Side-chain changes in a nanobody designed against ribosomal protein bL17

The target was bL17, a protein of the large subunit of the bacterial ribosome.

Target sequence: MRHKLAGRKFNRTSAHRQAMFKNMAVSLIEHELIKTTLPKAKDLRRVIEPMITHAKNNDTVAARRLAFARLRDRAAVQKLFAELAPRYQERAGGYVRILKCDFRAGDQAPMAYVELVDRPVAE

Starting nanobody (VHH): QLQLVESGGGLVQAGGSMRLSCAASGSGDFFLSGWHRQAPGKQRELVAAIAGGLIEYDDSVKGRFTISRDNTKNTVYLQMNSLKVEDTAVYYCARREYGDDGEAYWGQGTQVTVSS

Modelled complex:
């Protein structure tokens, strides 16, 4: 049996963090390439890769509702199950690549690009 | 022994235009390319970047500068229009190959001087 996190003293901070990651997760699913700070990129990968793994083998109403609870965006959920999950059926993980920007940001955080592996490119 | 070769810098009058080029002297597969600049006594700052079709500009150059890439020549460009005296700086090309831990390659820099 596994103990779940139940701490509530950081509920507002956790809600803020969850909202920020929801927006980034939706943006990554929609655009398949985004720019963010390196720590946020690593955290986003931890959120997105399990979602893709789950969607690959479990396209049910319950699974789509769970994904919607996390993403709160119907188009993103549709793309996750209809486009991303099929794309990665033969891949055993590693759907997100993080590429260092190495370019200095004004806020001091190192920057990174986050992309979906094998994403379609216009040119 | 991959090297980035910058060209196109020099002296130009305010309001003028200039195009910088950054070619790789080897067979690199670059994901990220960018132009940075450093004015005397200032920190190096990002001017423009292009990564897999994602393009970003510093606010001070939006609408005046355009970054582009020609993959067949393995070259990235910076078209600079409506140049201002405050654009005077050494401009550096930086490029990164695909790969999670690849090092950035930097050019030696090219001087751009905008006279009033």
């Amino acid at each position: 049996m596994r103990h779940k996190l139940a701490g509530r003293k950081f509920n507002r901070t956790s809600a803020h963090r969850q909202a920020m990651f929801k927006n980034m997760a939706v943006s990554l699913i929609e655009h398949e390439l985004i720019k963010t700070t390196l720590p946020k990129a690593k955290d986003l990968r931890r959120v997105i890769e399990p979602m893709i793994t789950h969607a690959k083998n479990n396209d049910t109403v319950a699974a789509r509702r769970l994904a919607f609870a996390r993403l709160r965006d119907r188009a993103a959920v549709q793309k996750l199950f209809a486009e991303l999950a099929p794309r990665y059926q033969e891949r055993a993980g590693g759907y997100v690549r993080i590429l260092k920007c190495d370019f200095r940001a004004g806020d001091q955080a190192p920057m990174a690009y986050v992309e979906l592996v094998d994403r379609p490119v216009a040119e | 022994q991959l090297q980035l070769v910058e060209s196109g810098g020099g002296l130009v009058q305010a309001g003028g235009s200039m195009r910088l080029s950054c070619a790789a002297s080897g067979s690199g597969d670059f994901f990220l390319s960018g132009w940075h600049r450093q004015a005397p006594g200032k920190q190096r700052e990002l001017v423009a970047a292009i990564a897999g079709g994602l393009i970003e500009y510093d606010d001070s150059v939006k609408g005046r500068f355009t970054i582009s890439r020609d993959n067949t020549k393995n070259t990235v460009y910076l078209q600079m229009n409506s140049l201002k005296v405050e654009d005077t700086a050494v401009y550096y090309c930086a490029r990164r190959e695909y790969g999670d831990d690849g090092e950035a390659y930097w050019g030696q820099g090219t001087q751009v001087t905008v006279s009033s």

The site lay mostly on the target's strands, where hydrophobic L33, I34, L99 and Y113 were accompanied by charged K35, R97, K100 and E115. It extended into a loop carrying C101, D102 and F103. Residues are numbered sequentially along each chain, not by an antibody scheme.

All structures and binding effects described here were predicted, and none was measured. In each round, a script made one or two changes to the parent, meaning the best design so far, and the variant was compared with that parent.

Round 1. The binder changes L32D and E56Q were made together. In CDR1, L32 had rested against target C101, F103 and Y113, while E56 in CDR2 had formed a salt bridge with target K35. The variant underperformed the parent by a wide margin in silico and could not be placed reliably on the target. A charge in a hydrophobic patch and the loss of an ion pair were both plausible causes.

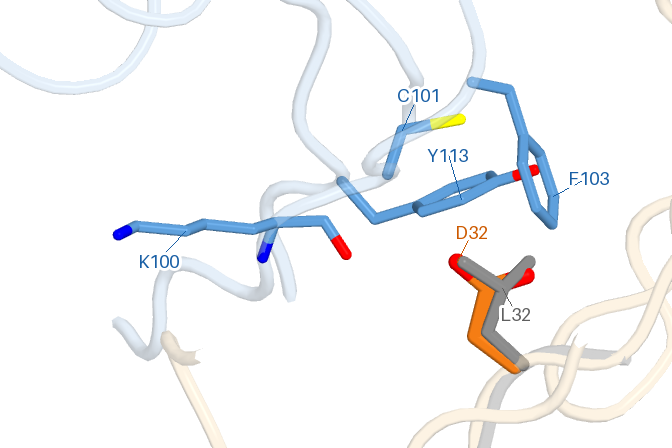
L32D is overlaid on the parent's pose near target C101, F103 and Y113, with the old side chain gray, the new one orange and target residues blue. Here and below, any dashes link polar atoms that lie close in one sampled model; the discussion ignores those that don't recur across predictions.

Round 2. G53R put a long, positive side chain at a CDR2 position that had made no steady contact with the target. This design underperformed computationally, and its binding geometry was uncertain. With no side-chain interaction to lose at that position, the contacts did not explain the result.

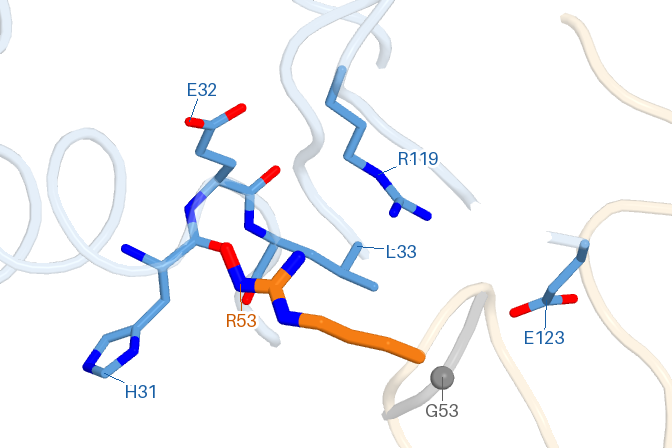
G53R is shown with target H31, E32, L33, R119 and E123.

Round 3. Two small binder residues became aromatic through S33W in CDR1 and G52Y in CDR2. S33 had only grazed target F103, and the backbone of G52 had hydrogen-bonded to target R119. In silico, the pair greatly underperformed the parent, giving no dependable model of the complex. Crowding was a reasonable guess, but either ring could have been responsible.

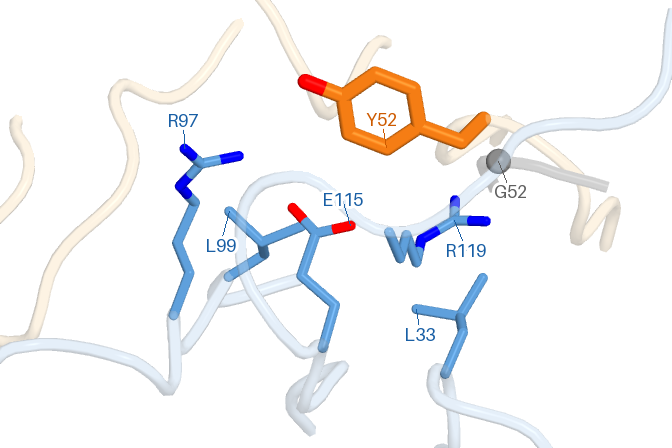
G52Y appears with target L33, R97, L99, E115 and R119.

Round 4. L32Y and R96Y introduced tyrosines into CDR1 and CDR3. Binder L32 had contacted target C101, F103 and Y113. Binder R96 had formed a salt bridge with target D102 while lying against the like-charged target K100. The variant underperformed severely in the calculation, and no clear arrangement emerged. The rigid rings may have fitted poorly where leucine and arginine had sat, although their effects could not be separated.

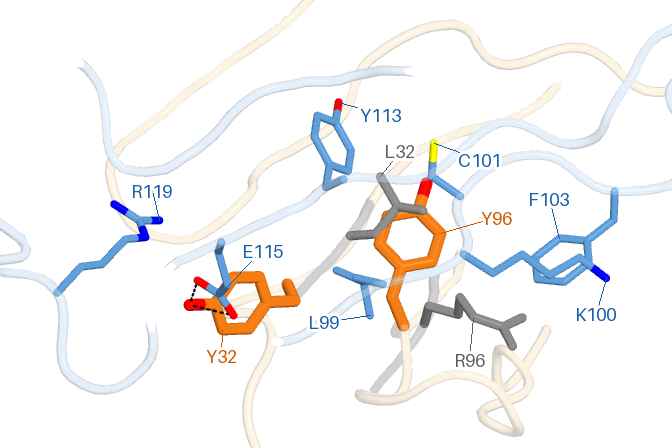
L32Y and R96Y are shown among target residues including K100, C101, F103 and Y113.

Round 5. R96Q alone replaced the CDR3 arginine that had paired with target D102 and pressed against target K100. The computed result was a large underperformance, with no trustworthy placement of the binder. Glutamine can form hydrogen bonds but carries no charge, so this parent may have depended on the salt bridge to hold the target loop.

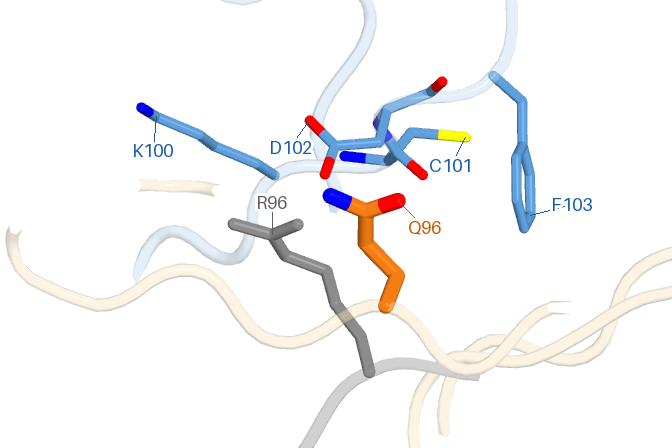
R96Q is overlaid on the parent's pose beside target K100, C101, D102 and F103.

Round 6. R96W and D100M exchanged two charged CDR3 residues for hydrophobic ones. R96 had supplied the salt bridge to target D102, whereas binder D100 had merely skimmed the target strand from R97 to K100. Together they underperformed heavily in silico, leaving the complex unresolved. Losing the polar link to D102 may have mattered, but neither change was tested alone.

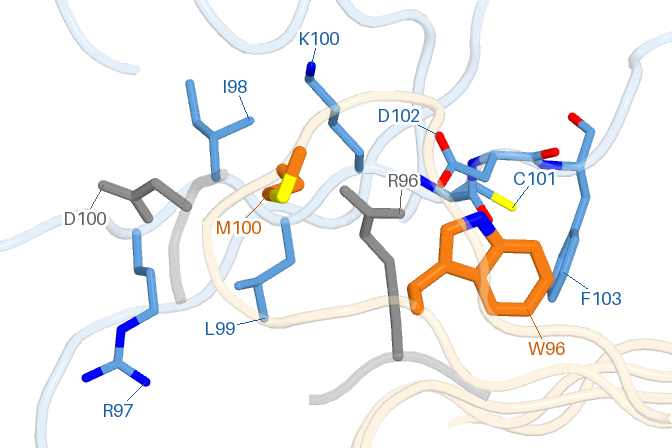
R96W and D100M are overlaid on the parent's pose along target R97 through F103.

Round 7. E56D shortened the CDR2 side chain that had lain against target K35 and paired with its charge. The variant roughly matched the parent in silico and was not kept. D56 retained the salt bridge, although the packing against K35 disappeared, as did the backbone hydrogen bond from binder G52 to target R119. The negative charge seemed to matter more than side-chain length.

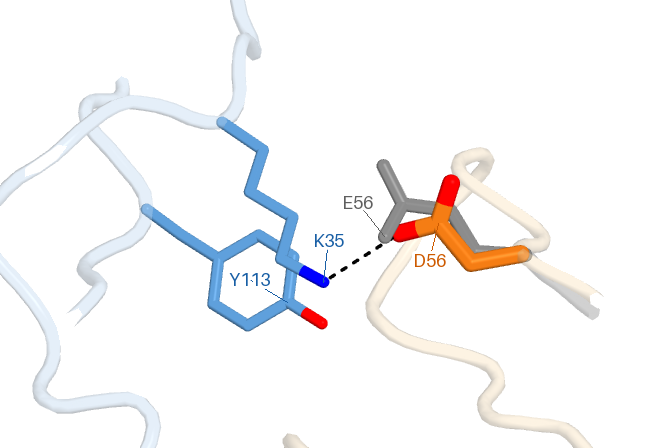
E56D is shown with target K35 and Y113.

Round 8. E56M replaced the same partner of target K35 with an uncharged side chain of similar length. In the prediction it underperformed the parent badly, and its position on the target was unclear. Methionine could in principle pack against a lysine but could not pair with its charge. Set beside E56D, this suggested that the salt bridge was the valuable interaction.

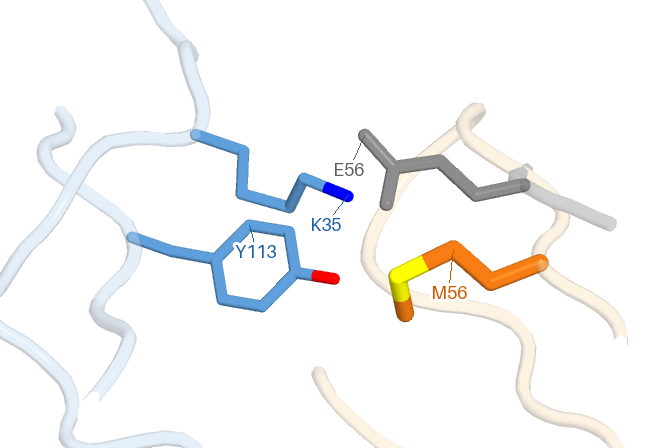
E56M appears beside target K35 and Y113.

Round 9. Y98S removed a CDR3 ring that had rested on target R97 and L99. The serine variant underperformed in silico, with no reliable contacts to inspect. A tyrosine ring offers a broad surface to both leucine and arginine, and serine was probably too small to cover them.

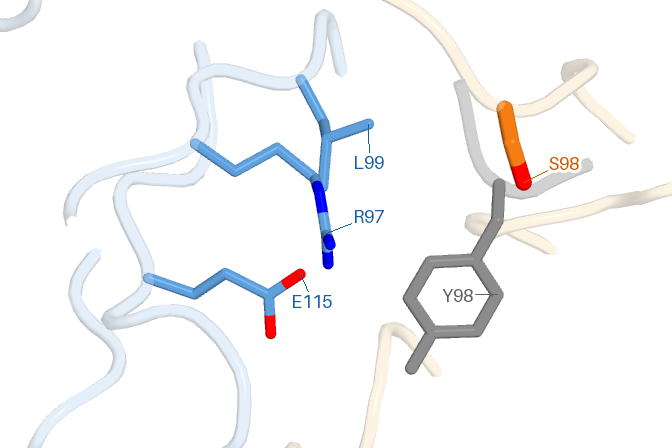
Y98S is shown with target R97, L99 and E115.

Round 10. G52H was combined with E56D in CDR2, where the G52 backbone had bonded to target R119 and E56 had paired with target K35. The combination underperformed computationally and yielded no convincing complex. Because E56D alone had been about neutral, suspicion fell on the histidine or on its pairing with the shorter acid.

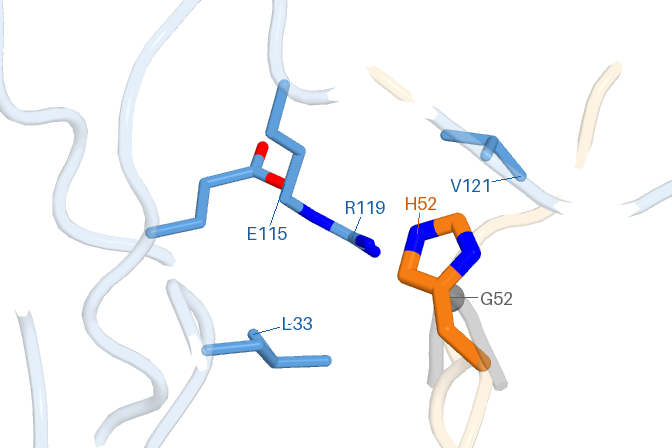
G52H appears with target L33, E115, R119 and V121.

Round 11. A104T added a hydroxyl and a methyl group to a CDR3 residue that had lacked any consistent target contact. The variant outperformed the parent in silico and took its place. T104 formed a hydrogen bond with target D102. A hydroxyl is a good donor to a carboxylate, and this additional link probably steadied CDR3 against the target loop.

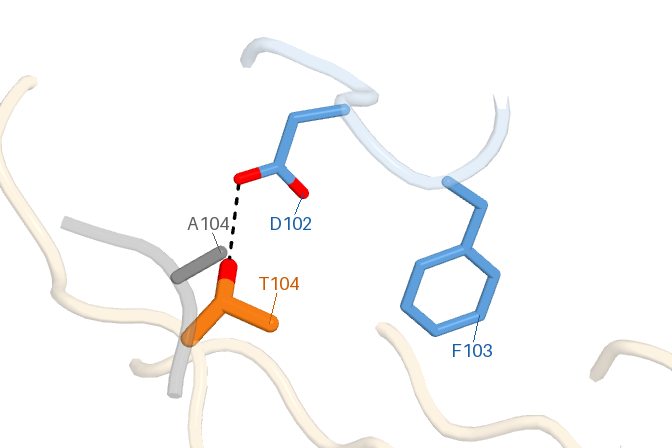
A104T is shown with target D102 and F103.

Round 12. On the parent now carrying T104, S33L enlarged the CDR1 serine that had lightly touched target F103. It underperformed by a large margin in silico. The new leucine still only brushed F103, so the contacts gave no clear explanation. Together with the tryptophan variant of round 3, the result hinted that binder position 33 had little room for bulk.

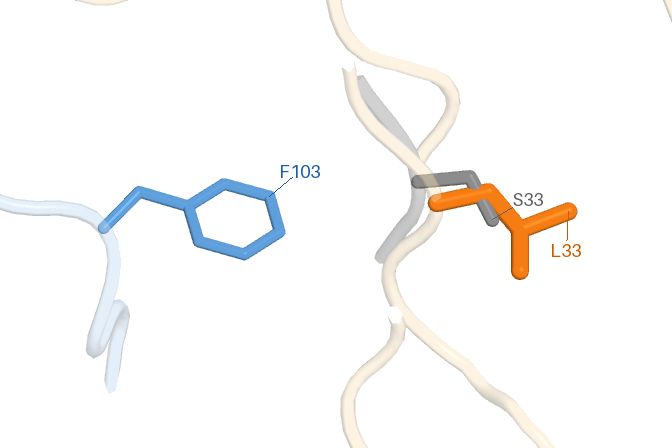
S33L appears beside target F103.

Round 13. R96Q was tried again, this time with T104 present. In this parent, binder R96 had packed and formed a salt bridge with target D102, and had hydrogen-bonded to the backbone of target K100. Glutamine outperformed arginine in the calculation and was carried forward. Q96 hydrogen-bonded to the backbones of target K100 and D102 and still lay against D102. The variant differed from that of round 5 only by A104T. With threonine engaging D102, the salt bridge may have become dispensable, allowing a neutral amide to hold the backbone without bringing positive charge near K100.

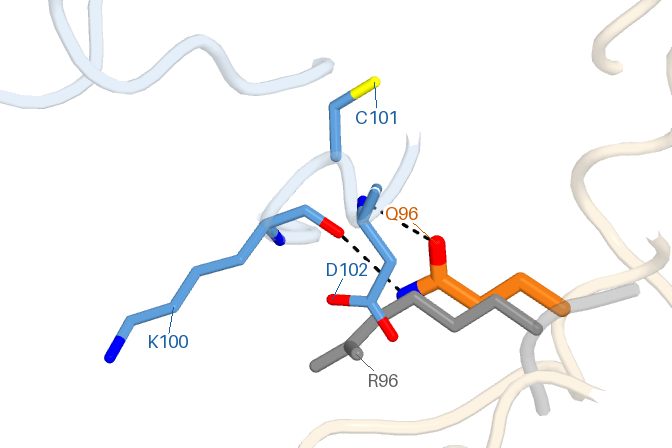
R96Q is shown with target K100, C101 and D102.

Round 14. D100A trimmed a CDR3 aspartate that had made only glancing contact with target I98. The computed outcome was essentially level, so the parent with Q96 and T104 stayed. A100 had no persistent target contact, suggesting that the aspartate had contributed little at this edge of the interface.

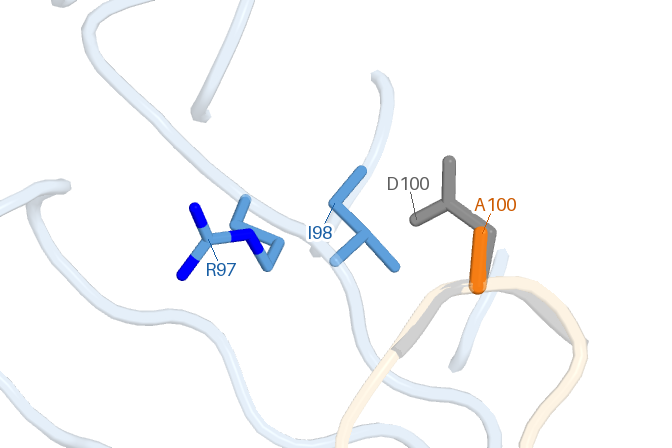
D100A appears with target R97 and I98.

Round 15. L32D was made alone, replacing the CDR1 leucine that had nestled against target C101, F103 and Y113. The design sharply underperformed in silico and had no well-defined placement. This isolated one change from round 1, although in a newer parent. Burying a carboxylate against nonpolar side chains strips away its water without supplying a partner, which likely explained the cost.

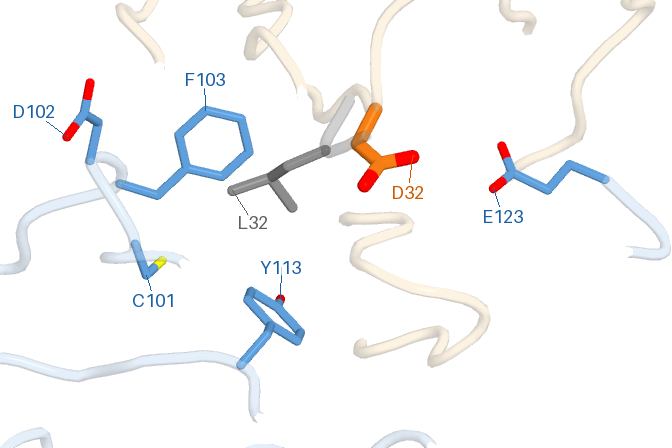
L32D is overlaid on the parent's pose near target C101, D102, F103 and Y113.

Round 16. G52R replaced a CDR2 glycine that, in this parent, had just grazed target L33 and R119. The variant performed on a par with the parent in silico and was set aside. R52 packed against target L33 and formed a salt bridge with target E115, but it also approached the positive R119. Attraction and repulsion may have cancelled.

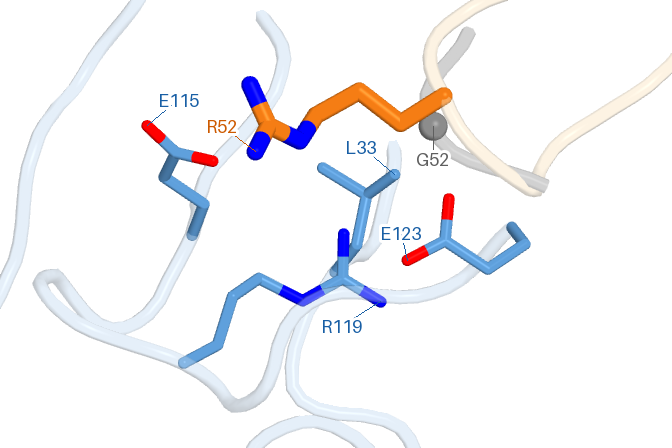
G52R is shown with target L33, E115, R119 and E123.

Round 17. G52R was paired with D100E in CDR3. Both old residues had made only faint contacts, G52 with target L33 and R119, and D100 with target I98. The prediction showed little difference, and the parent was retained. R52 again paired with target E115, while binder E100 skimmed target R45, I98, L99 and K100. The longer acid apparently gained no firm partner.

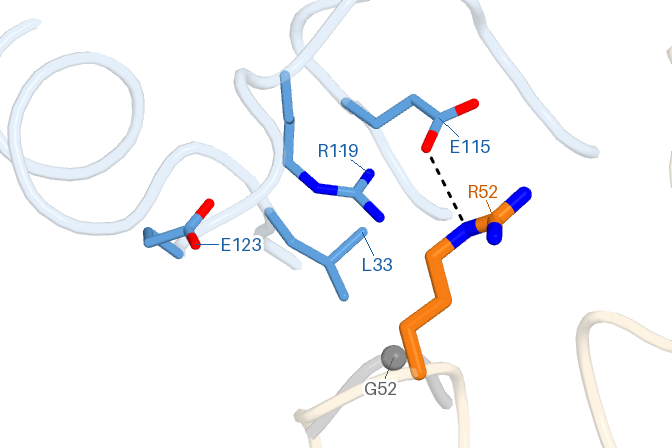
G52R from the paired variant appears with target L33, E115, R119 and E123.

Round 18. G53R and D100E were introduced together. Binder G53 had lacked a steady contact, and binder D100 had only brushed target I98. In silico, the pair outperformed the parent, and both changes were kept. R53 lay against target H31 and hydrogen-bonded to the backbone of target L33, while E100 remained loosely near target R45, I98, L99 and K100. These contacts made arginine a plausible contributor, but neither change was isolated in this parent. Since G53R alone had underperformed in round 2, any benefit seemed to depend on the other changes present.

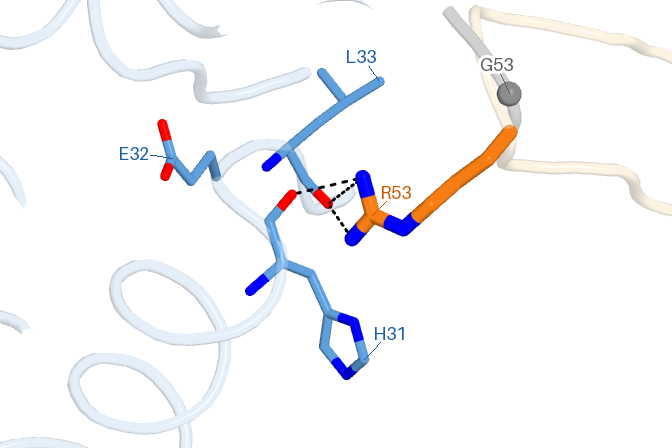
G53R is shown with target H31, E32 and L33.

The best design overall came from round 18 and carried G53R, R96Q, D100E and A104T. It far outperformed the start in silico, although confidence in its predicted interface was only moderate.

Final nanobody: QLQLVESGGGLVQAGGSMRLSCAASGSGDFFLSGWHRQAPGKQRELVAAIAGRLIEYDDSVKGRFTISRDNTKNTVYLQMNSLKVEDTAVYYCARQEYGEDGETYWGQGTQVTVSS

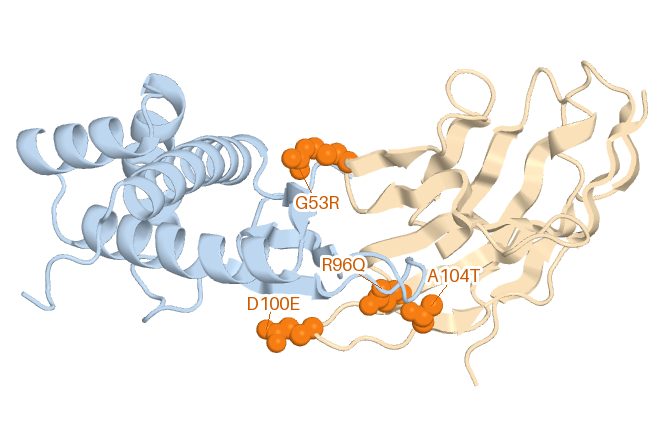
The whole final complex is shown with the target pale blue, the binder pale orange and the side chains that differ from the start as orange spheres.

Against this target, the predictions favored a hydrophobic core with well-matched polar contacts around it. In the final model, binder F31, L32, A51 and L54 gathered around target Y113, with F31 also reaching target L99 and L54 reaching target L33 and I34. Binder L32, H36, A49 and A94 met target F103. Of these core positions only 32 was varied, and leucine remained the preferred residue.

Around that core, the predictions favored an acid at binder position 56 for target K35. They also favored tyrosine at 98, which in the final model covered target R97, L99 and E115 and hydrogen-bonded to the two charged residues. The target loop at D102 was best served by threonine at binder position 104 together with glutamine at 96. Arginine at binder position 53 was favored only in company with Q96, E100 and T104, while position 100 tolerated alanine or either acid.

The computed results argued against an acid at binder position 32, bulk at 33, loss of charge at 56, a small residue at 98, and removal of R96 without T104 in place. They also showed no net gain from arginine at 52, despite its added salt bridge.